Substitutions in an antibody Fv against a gammaproteobacterial helicase

The starting design is an antibody Fv modelled against a helicase from Gammaproteobacteria, of which the sequence shown may be one domain. All structures here are computed, and each outcome reflects a predicted interface rather than a measured affinity.

Target: MKFRFLLWMLGLLMSRASRSNPAFQQQLAGKALTFQLQTFDGKVARHFVVSDQRITSRAGTVAEPAFAICFKDAAFGFATLQAKNKQLAFMKGIQDQDIQIKGNPGLVIWFQGLMKYLKPRKKKV

Starting design: VH: EVQLVQSGAEVKKPGSSVKVSCKASGGIFRYYLFSWVRQAPGQGLEWMGGISPILGTTNYAQKFQGRVTITADESTSTAYMELSSLRSEDTAVYYCARIDQLFGREVIWGQGTLVTVSS VL: NFMLTQPHSVSESPGKTVTISCTRSSGSIIGLDVYWYQQRPGSAPTTVIYRDDDRPSGVPDRFSGSIDSSSNSASLTISGLKTEDEADYYCQSDDFLTLIWVFGGGTKLTVL

Predicted structure:
Amino acid sequence: MKFRFLLWMLGLLMSRASRSNPAFQQQLAGKALTFQLQTFDGKVARHFVVSDQRITSRAGTVAEPAFAICFKDAAFGFATLQAKNKQLAFMKGIQDQDIQIKGNPGLVIWFQGLMKYLKPRKKKV
Amino acid sequence: EVQLVQSGAEVKKPGSSVKVSCKASGGIFRYYLFSWVRQAPGQGLEWMGGISPILGTTNYAQKFQGRVTITADESTSTAYMELSSLRSEDTAVYYCARIDQLFGREVIWGQGTLVTVSS
Amino acid sequence: NFMLTQPHSVSESPGKTVTISCTRSSGSIIGLDVYWYQQRPGSAPTTVIYRDDDRPSGVPDRFSGSIDSSSNSASLTISGLKTEDEADYYCQSDDFLTLIWVFGGGTKLTVL
């Protein structure tokens, strides 16, 4: 419920950034891949297609994503992505096996680098 | 709590080698990039190289290529940096630093290891 | 390759605001993640900013980081200066894919 909506919102933010943010577009240059975020059981899932310096997304999984980030359930996925200290929450999730990362780790690192362009933190002192 | 504990200070003769260890506690070792940085007396920070166990890669600064070897041992949660053919200008404090490559990008520093190269 | 250039020193009075710049010599600063480290005499560096503008737990919110694409620079801003902020400050970059680190030359902050 909440996690499904959060993933949909993430897809919207990335799609908008891919059309309107030159720095974000530069990070997509030369990339052609599909990645996904999901629960372990796949009941809440969204895949993201990167092509031609654009990102689109759809609900559901694909057969062979370049990488997948899997959360044990929707409540945990929602809490983790909303955590104040996301680094700690992800580290604990991986240590406890509540988060599983599948596929190419270099592309997950690239994905992490995109997140700074999606922050609403434009406020200054 | 995440910590990096480095091996103790060393005094070395020119032409010898030094191997500094960096033991990590806390977190998941294979997700860390371990970076080695030195600081000569009164000087700035100088990157030497790093190792990423999860990516299976090791990179060295061009200045140190051929003299530095960086390794990691997951079974002991320890990274190593070995510098060969030591000279007096290699006298410095050697730091290890680590970064969580996947979801946390905060850099954690070791306490430093003083290596003195003296005849 | 490229260099990161910092001013050699800056000074400012307690309670005031200081900004330390970190300018990339070639290529765009936007392609980098920029880190800021504080180092007090005799101590190891500590991280005060990571990924351009994020603060580690325990770092006061008077420390902030920013990127200015027009000047091709990153900046560390410290407001409400305290005497304990007197230290050396280094910027450092990390390319997402190569994982090669580049350090700035460092800036000595004096709080008068």

Numbering runs sequentially along each chain, without an antibody scheme. Antibody residues are marked heavy or light, and all others belong to the target.

The heavy chain covers a largely hydrophobic surface. Its CDR-H1 meets I94 and Q95, CDR-H2 lies against P105 and I109, and heavy F103 in CDR-H3 nestles among I69, F90, I94, I101 and Q112. The light chain supplies charge: light D33 and light D52 pair with K116, and light D53 and light D54 with K119.

1. Heavy R105->T together with light F96->M is predicted to bind more tightly than the starting design. The arginine in CDR-H3 only grazes Q87 and I109, whereas the compact threonine sits against Q87 and M91. In CDR-L3, the phenylalanine's packing with Q27 and G113 gives way to a faint methionine contact with I109. The pose shifts: light I30 leaves A23 and Y117, heavy L102 reaches I109, and light Y50 forms a hydrogen bond with N85. A better seating on the target's helices may explain the gain, though neither substitution can be credited alone. This mutant becomes the working design.

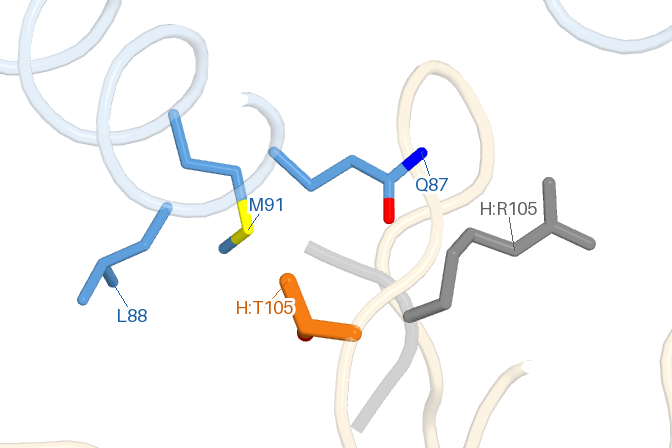
Heavy R105->T near target Q87, L88 and M91, with the old binder laid onto the new pose (old side chain gray, new orange, target residues blue). These views use one predicted model apiece and draw its polar contacts as dashes; a bond that most other predictions lack is treated as absent in the text.

2. Light D33->L is predicted to be strongly deleterious. The CDR-L1 aspartate forms a salt bridge with K116, and with leucine the antibody cannot be placed reliably. Leucine has a similar branched shape but no charge, so it probably deprives the lysine of an important partner. The aspartate stays.

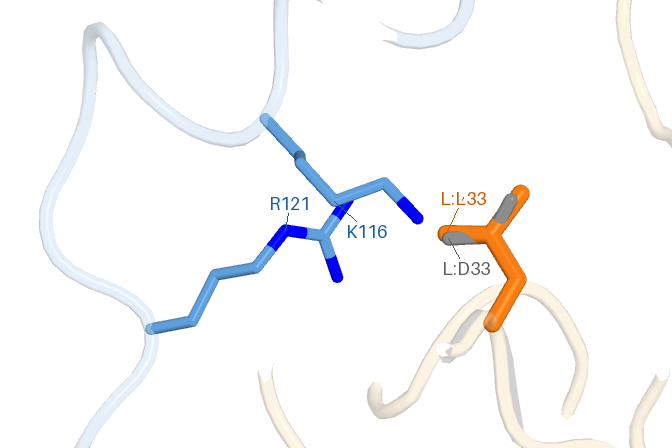
Light D33->L, laid onto the earlier pose, with target K116 and R121.

3. Heavy G104->L is predicted to be neutral. Glycine brushes Q87, while leucine lies against Q112 in a shifted pose. Light D52 and light D54 gain salt bridges to K116 and K119, respectively, but heavy D100 loses M91 and heavy L102 loses V108 and I109. The gains and losses appear to cancel, and the working design keeps glycine.

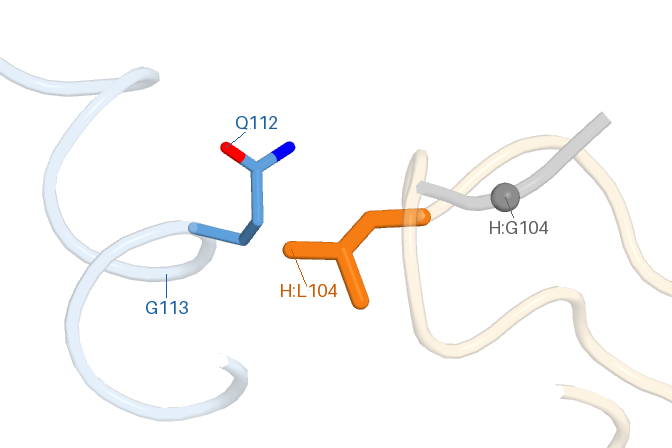
Heavy G104->L beside target Q112 and G113.

4. With heavy I54->R, the antibody is predicted to bind far more weakly. Isoleucine in CDR-H2 rests on P105, and the mutant has no dependable pose. The nonpolar proline ring offers nothing to offset burying a charge, which likely makes a long, basic side chain a poor match. Isoleucine is retained.

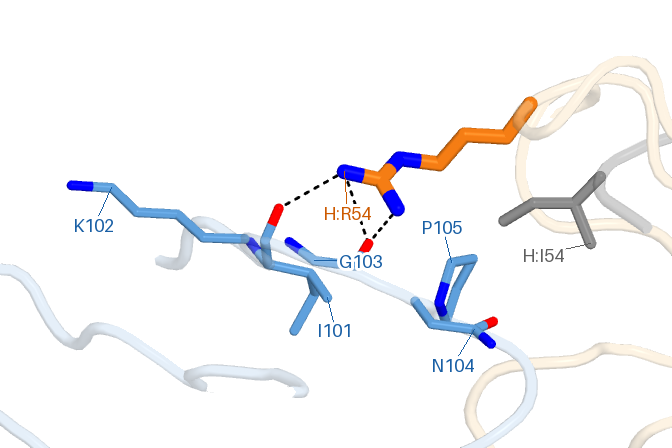
Heavy I54->R with the target stretch from I101 to P105.

5. Light D33->F is expected to hurt badly. The carboxylate that pairs with K116 is again removed, and again no trustworthy pose results. An aromatic ring does no better than leucine, which suggests that the missing charge matters more than the shape of its replacement. The working design is unchanged.

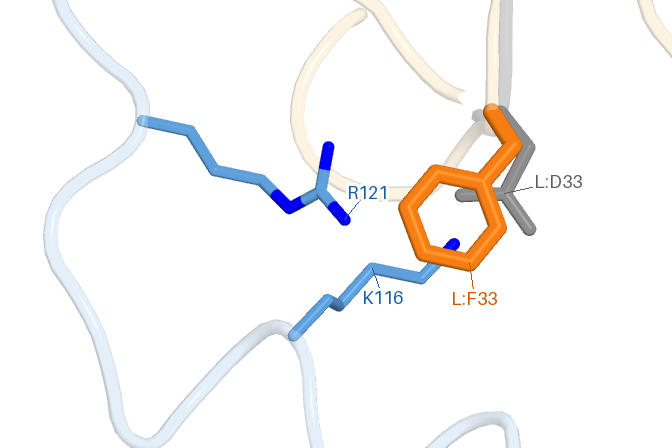
Light D33->F, superimposed on the earlier pose, with target K116 and R121.

6. The pair light R51->Q and light D53->G, both in CDR-L2, is predicted to be beneficial. Glutamine keeps the arginine's packing against Q87 but not its hydrogen bond. Light position 53 stays at the margin, trading a slight contact with K123 for one with K122, and light G31 loses a backbone hydrogen bond to K116. These contacts do not explain the improvement. Both substitutions enter the working design.

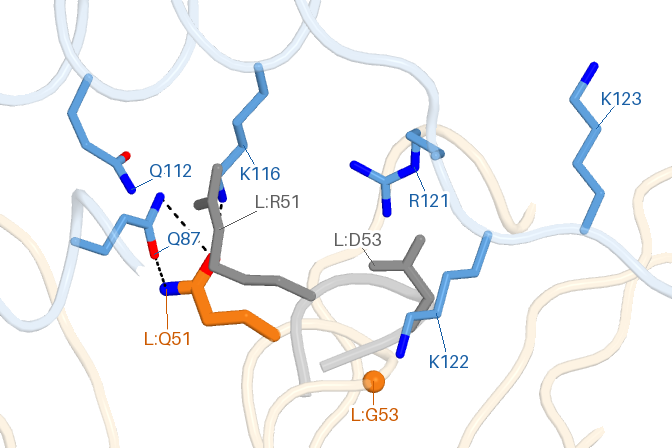
Light R51->Q and light D53->G with target residues including Q87, K116, K122 and K123.

7. The reversion light Q51->R is predicted to bind more weakly. Either side chain lies against Q87, and the mutant even adds packing between heavy I28 and I94 and restores the light G31 bond to K116. Added contacts thus need not mean a better prediction. One possible reason is that arginine's charge is unwelcome near this lysine-rich part of the target. Glutamine, now supported on its own, stays.

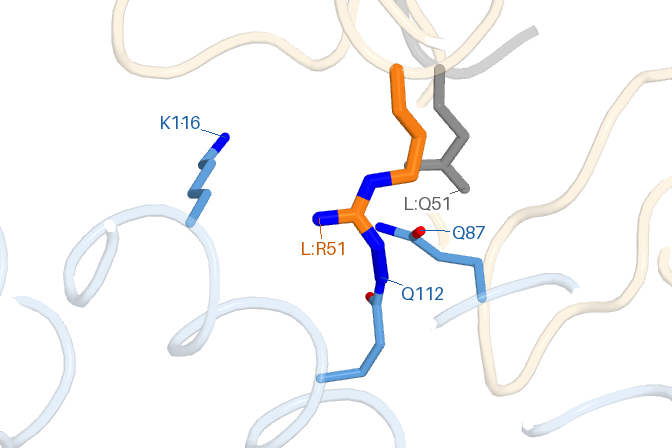
Light Q51->R near target Q87, Q112 and K116.

8. The other reversion, light G53->D, is expected to help. Both residues merely skim K122, and light D52 loses a salt bridge with R121, so direct contacts offer no explanation. Longer-range attraction to the basic C-terminal tail is plausible. The result points to glutamine as the useful half of mutant 6, with glycine carried along at a cost. Aspartate returns to the working design.

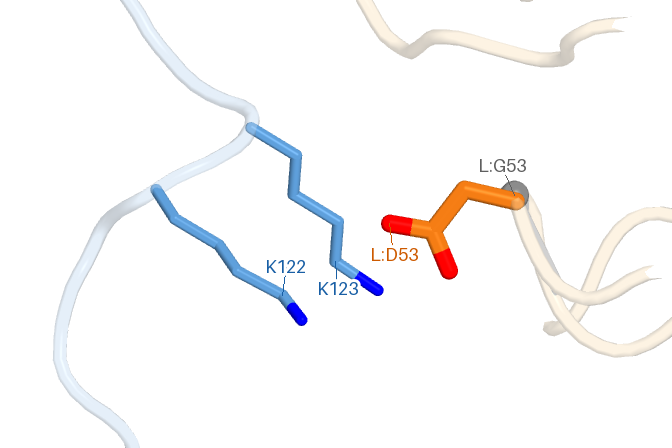
Light G53->D beside target K122 and K123.

9. Combining heavy G27->Y with heavy Q101->V is predicted to be highly deleterious. Beforehand, the glycine just reaches Q95 and the glutamine leans on I109; afterward, the placement is too uncertain to read. Tyrosine may crowd or reshape CDR-H1, or the beta-branched valine may disturb CDR-H3. Their effects cannot be separated, and neither is kept.

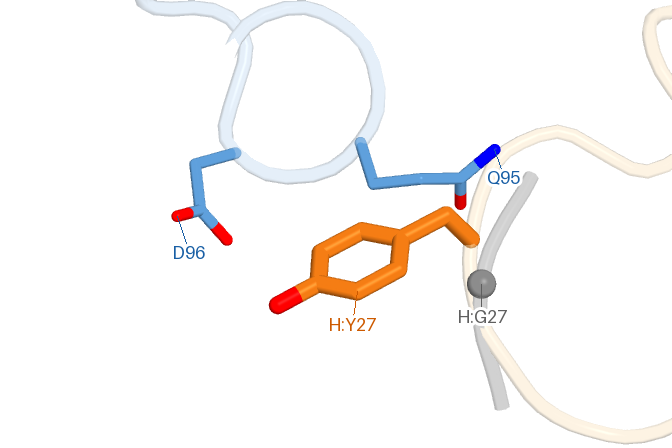
Heavy G27->Y, laid onto the earlier pose, with target Q95 and D96.

10. Light M96->L gives a mutant predicted to bind more tightly. Both side chains meet I109, and the only contact change elsewhere is that heavy L102 leaves I101. Leucine is less flexible than methionine and may fit this hydrophobic spot at a smaller cost in freedom, although the contacts alone do not show why it is preferred. It joins the working design.

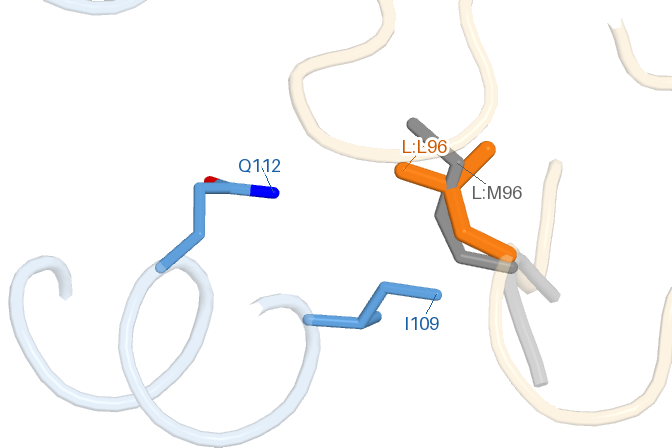
Light M96->L with target I109 and Q112.

11. Together, heavy I54->V and light L32->Y are expected to hurt. Valine still rests on P105, though with less nonpolar surface to offer. Light L32 makes a backbone hydrogen bond with K116, whereas tyrosine retains only a glancing contact, perhaps because its bulk displaces the loop. Either substitution could be responsible, and both are dropped.

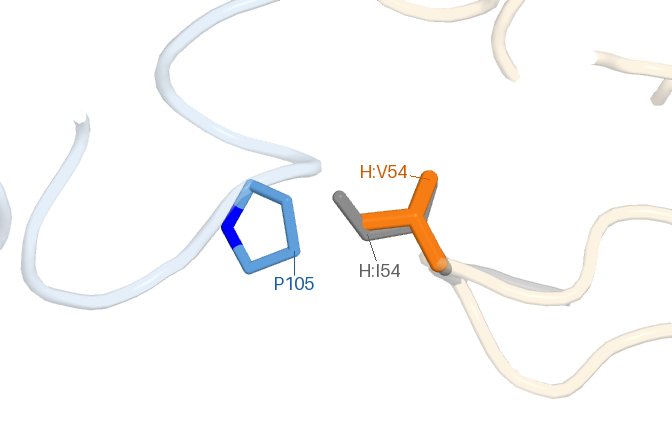
Heavy I54->V beside target P105.

12. Light D54->L is predicted to be deleterious. Aspartate hardly meets N85, while leucine settles against N85 and Q87, and heavy L102 regains I101. The leucine's neighbors are polar amides, which may reward a hydrophobic group too little to make up for losing negative charge near a basic target. The working design keeps aspartate.

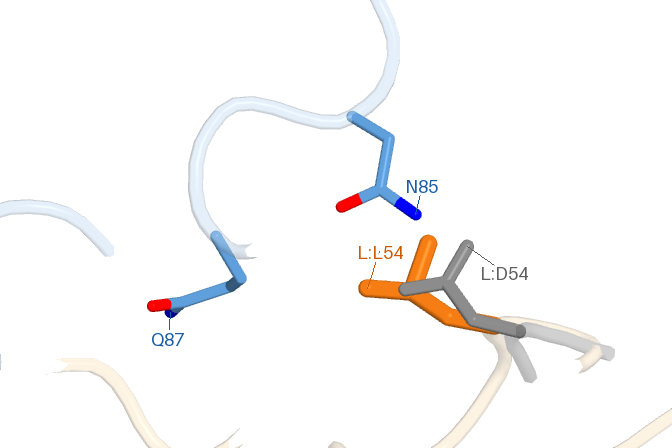
Light D54->L near target N85 and Q87.

13. A mutant carrying heavy Q101->F and heavy T105->W is predicted to bind much more weakly. In the working design, the glutamine now only brushes I109, and the threonine fits against Q87 and L88. With both aromatics present, no credible pose emerges. The rings probably overfill the space between CDR-H3 and the helices, though one alone might cause the damage. Neither is carried forward.

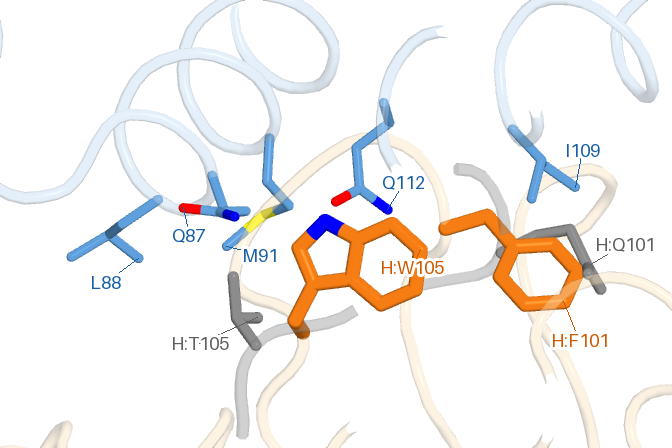
Heavy T105->W and heavy Q101->F, overlaid on the earlier pose, with target Q87, L88, M91, I109 and Q112.

14. Heavy I28->Y is expected to hurt severely. The isoleucine residue both lies against Q95 and makes a backbone hydrogen bond with it, while tyrosine keeps only the packing. Heavy F103 gains M91, but heavy L102 loses P105. The larger ring may push CDR-H1 out of bonding position, although these modest changes only partly account for so large a drop. Isoleucine stays.

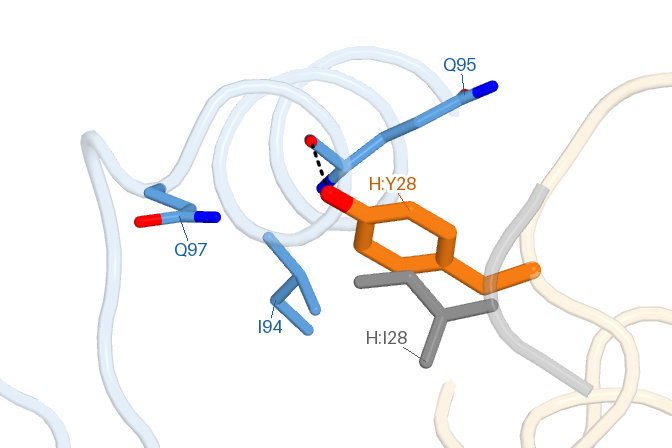
Heavy I28->Y with target I94, Q95 and Q97.

The best design overall is mutant 10, which differs from the start by heavy R105->T, light R51->Q and light F96->L. It is predicted to bind far more tightly than the starting design, and its interface is modelled with confidence.

Final design: VH: EVQLVQSGAEVKKPGSSVKVSCKASGGIFRYYLFSWVRQAPGQGLEWMGGISPILGTTNYAQKFQGRVTITADESTSTAYMELSSLRSEDTAVYYCARIDQLFGTEVIWGQGTLVTVSS VL: NFMLTQPHSVSESPGKTVTISCTRSSGSIIGLDVYWYQQRPGSAPTTVIYQDDDRPSGVPDRFSGSIDSSSNSASLTISGLKTEDEADYYCQSDDLLTLIWVFGGGTKLTVL

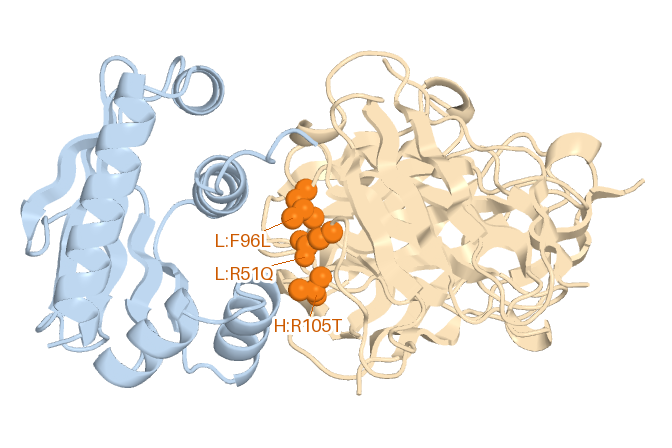
The final complex, with the target pale blue, the binder pale orange and side chains that differ from the start as orange spheres.

The predictions favor a binder that covers the target's hydrophobic helical surface with nonpolar side chains. Heavy F103 supplies a ring against F90, I94 and V108, while aliphatic heavy I54, heavy L55, heavy L102, light L96 and light L97 cover the patch from P105 to I109. Heavy I28 holds Q95 through packing and a backbone hydrogen bond.

K116 is the modelled polar anchor, paired with acidic light D33 and light D52 and held by backbone hydrogen bonds with light I30 and light L32. Near Q87, the predictions favor uncharged polar residues: light Q51 and, less certainly because it is never tested alone, heavy T105. They also favor aspartates at light positions 53 and 54, despite little direct contact.

They disfavor hydrophobic replacements for light D33 or light D54, arginine at heavy position 54 or light position 51, tyrosine at heavy position 28, and large aromatics placed together at heavy positions 101 and 105.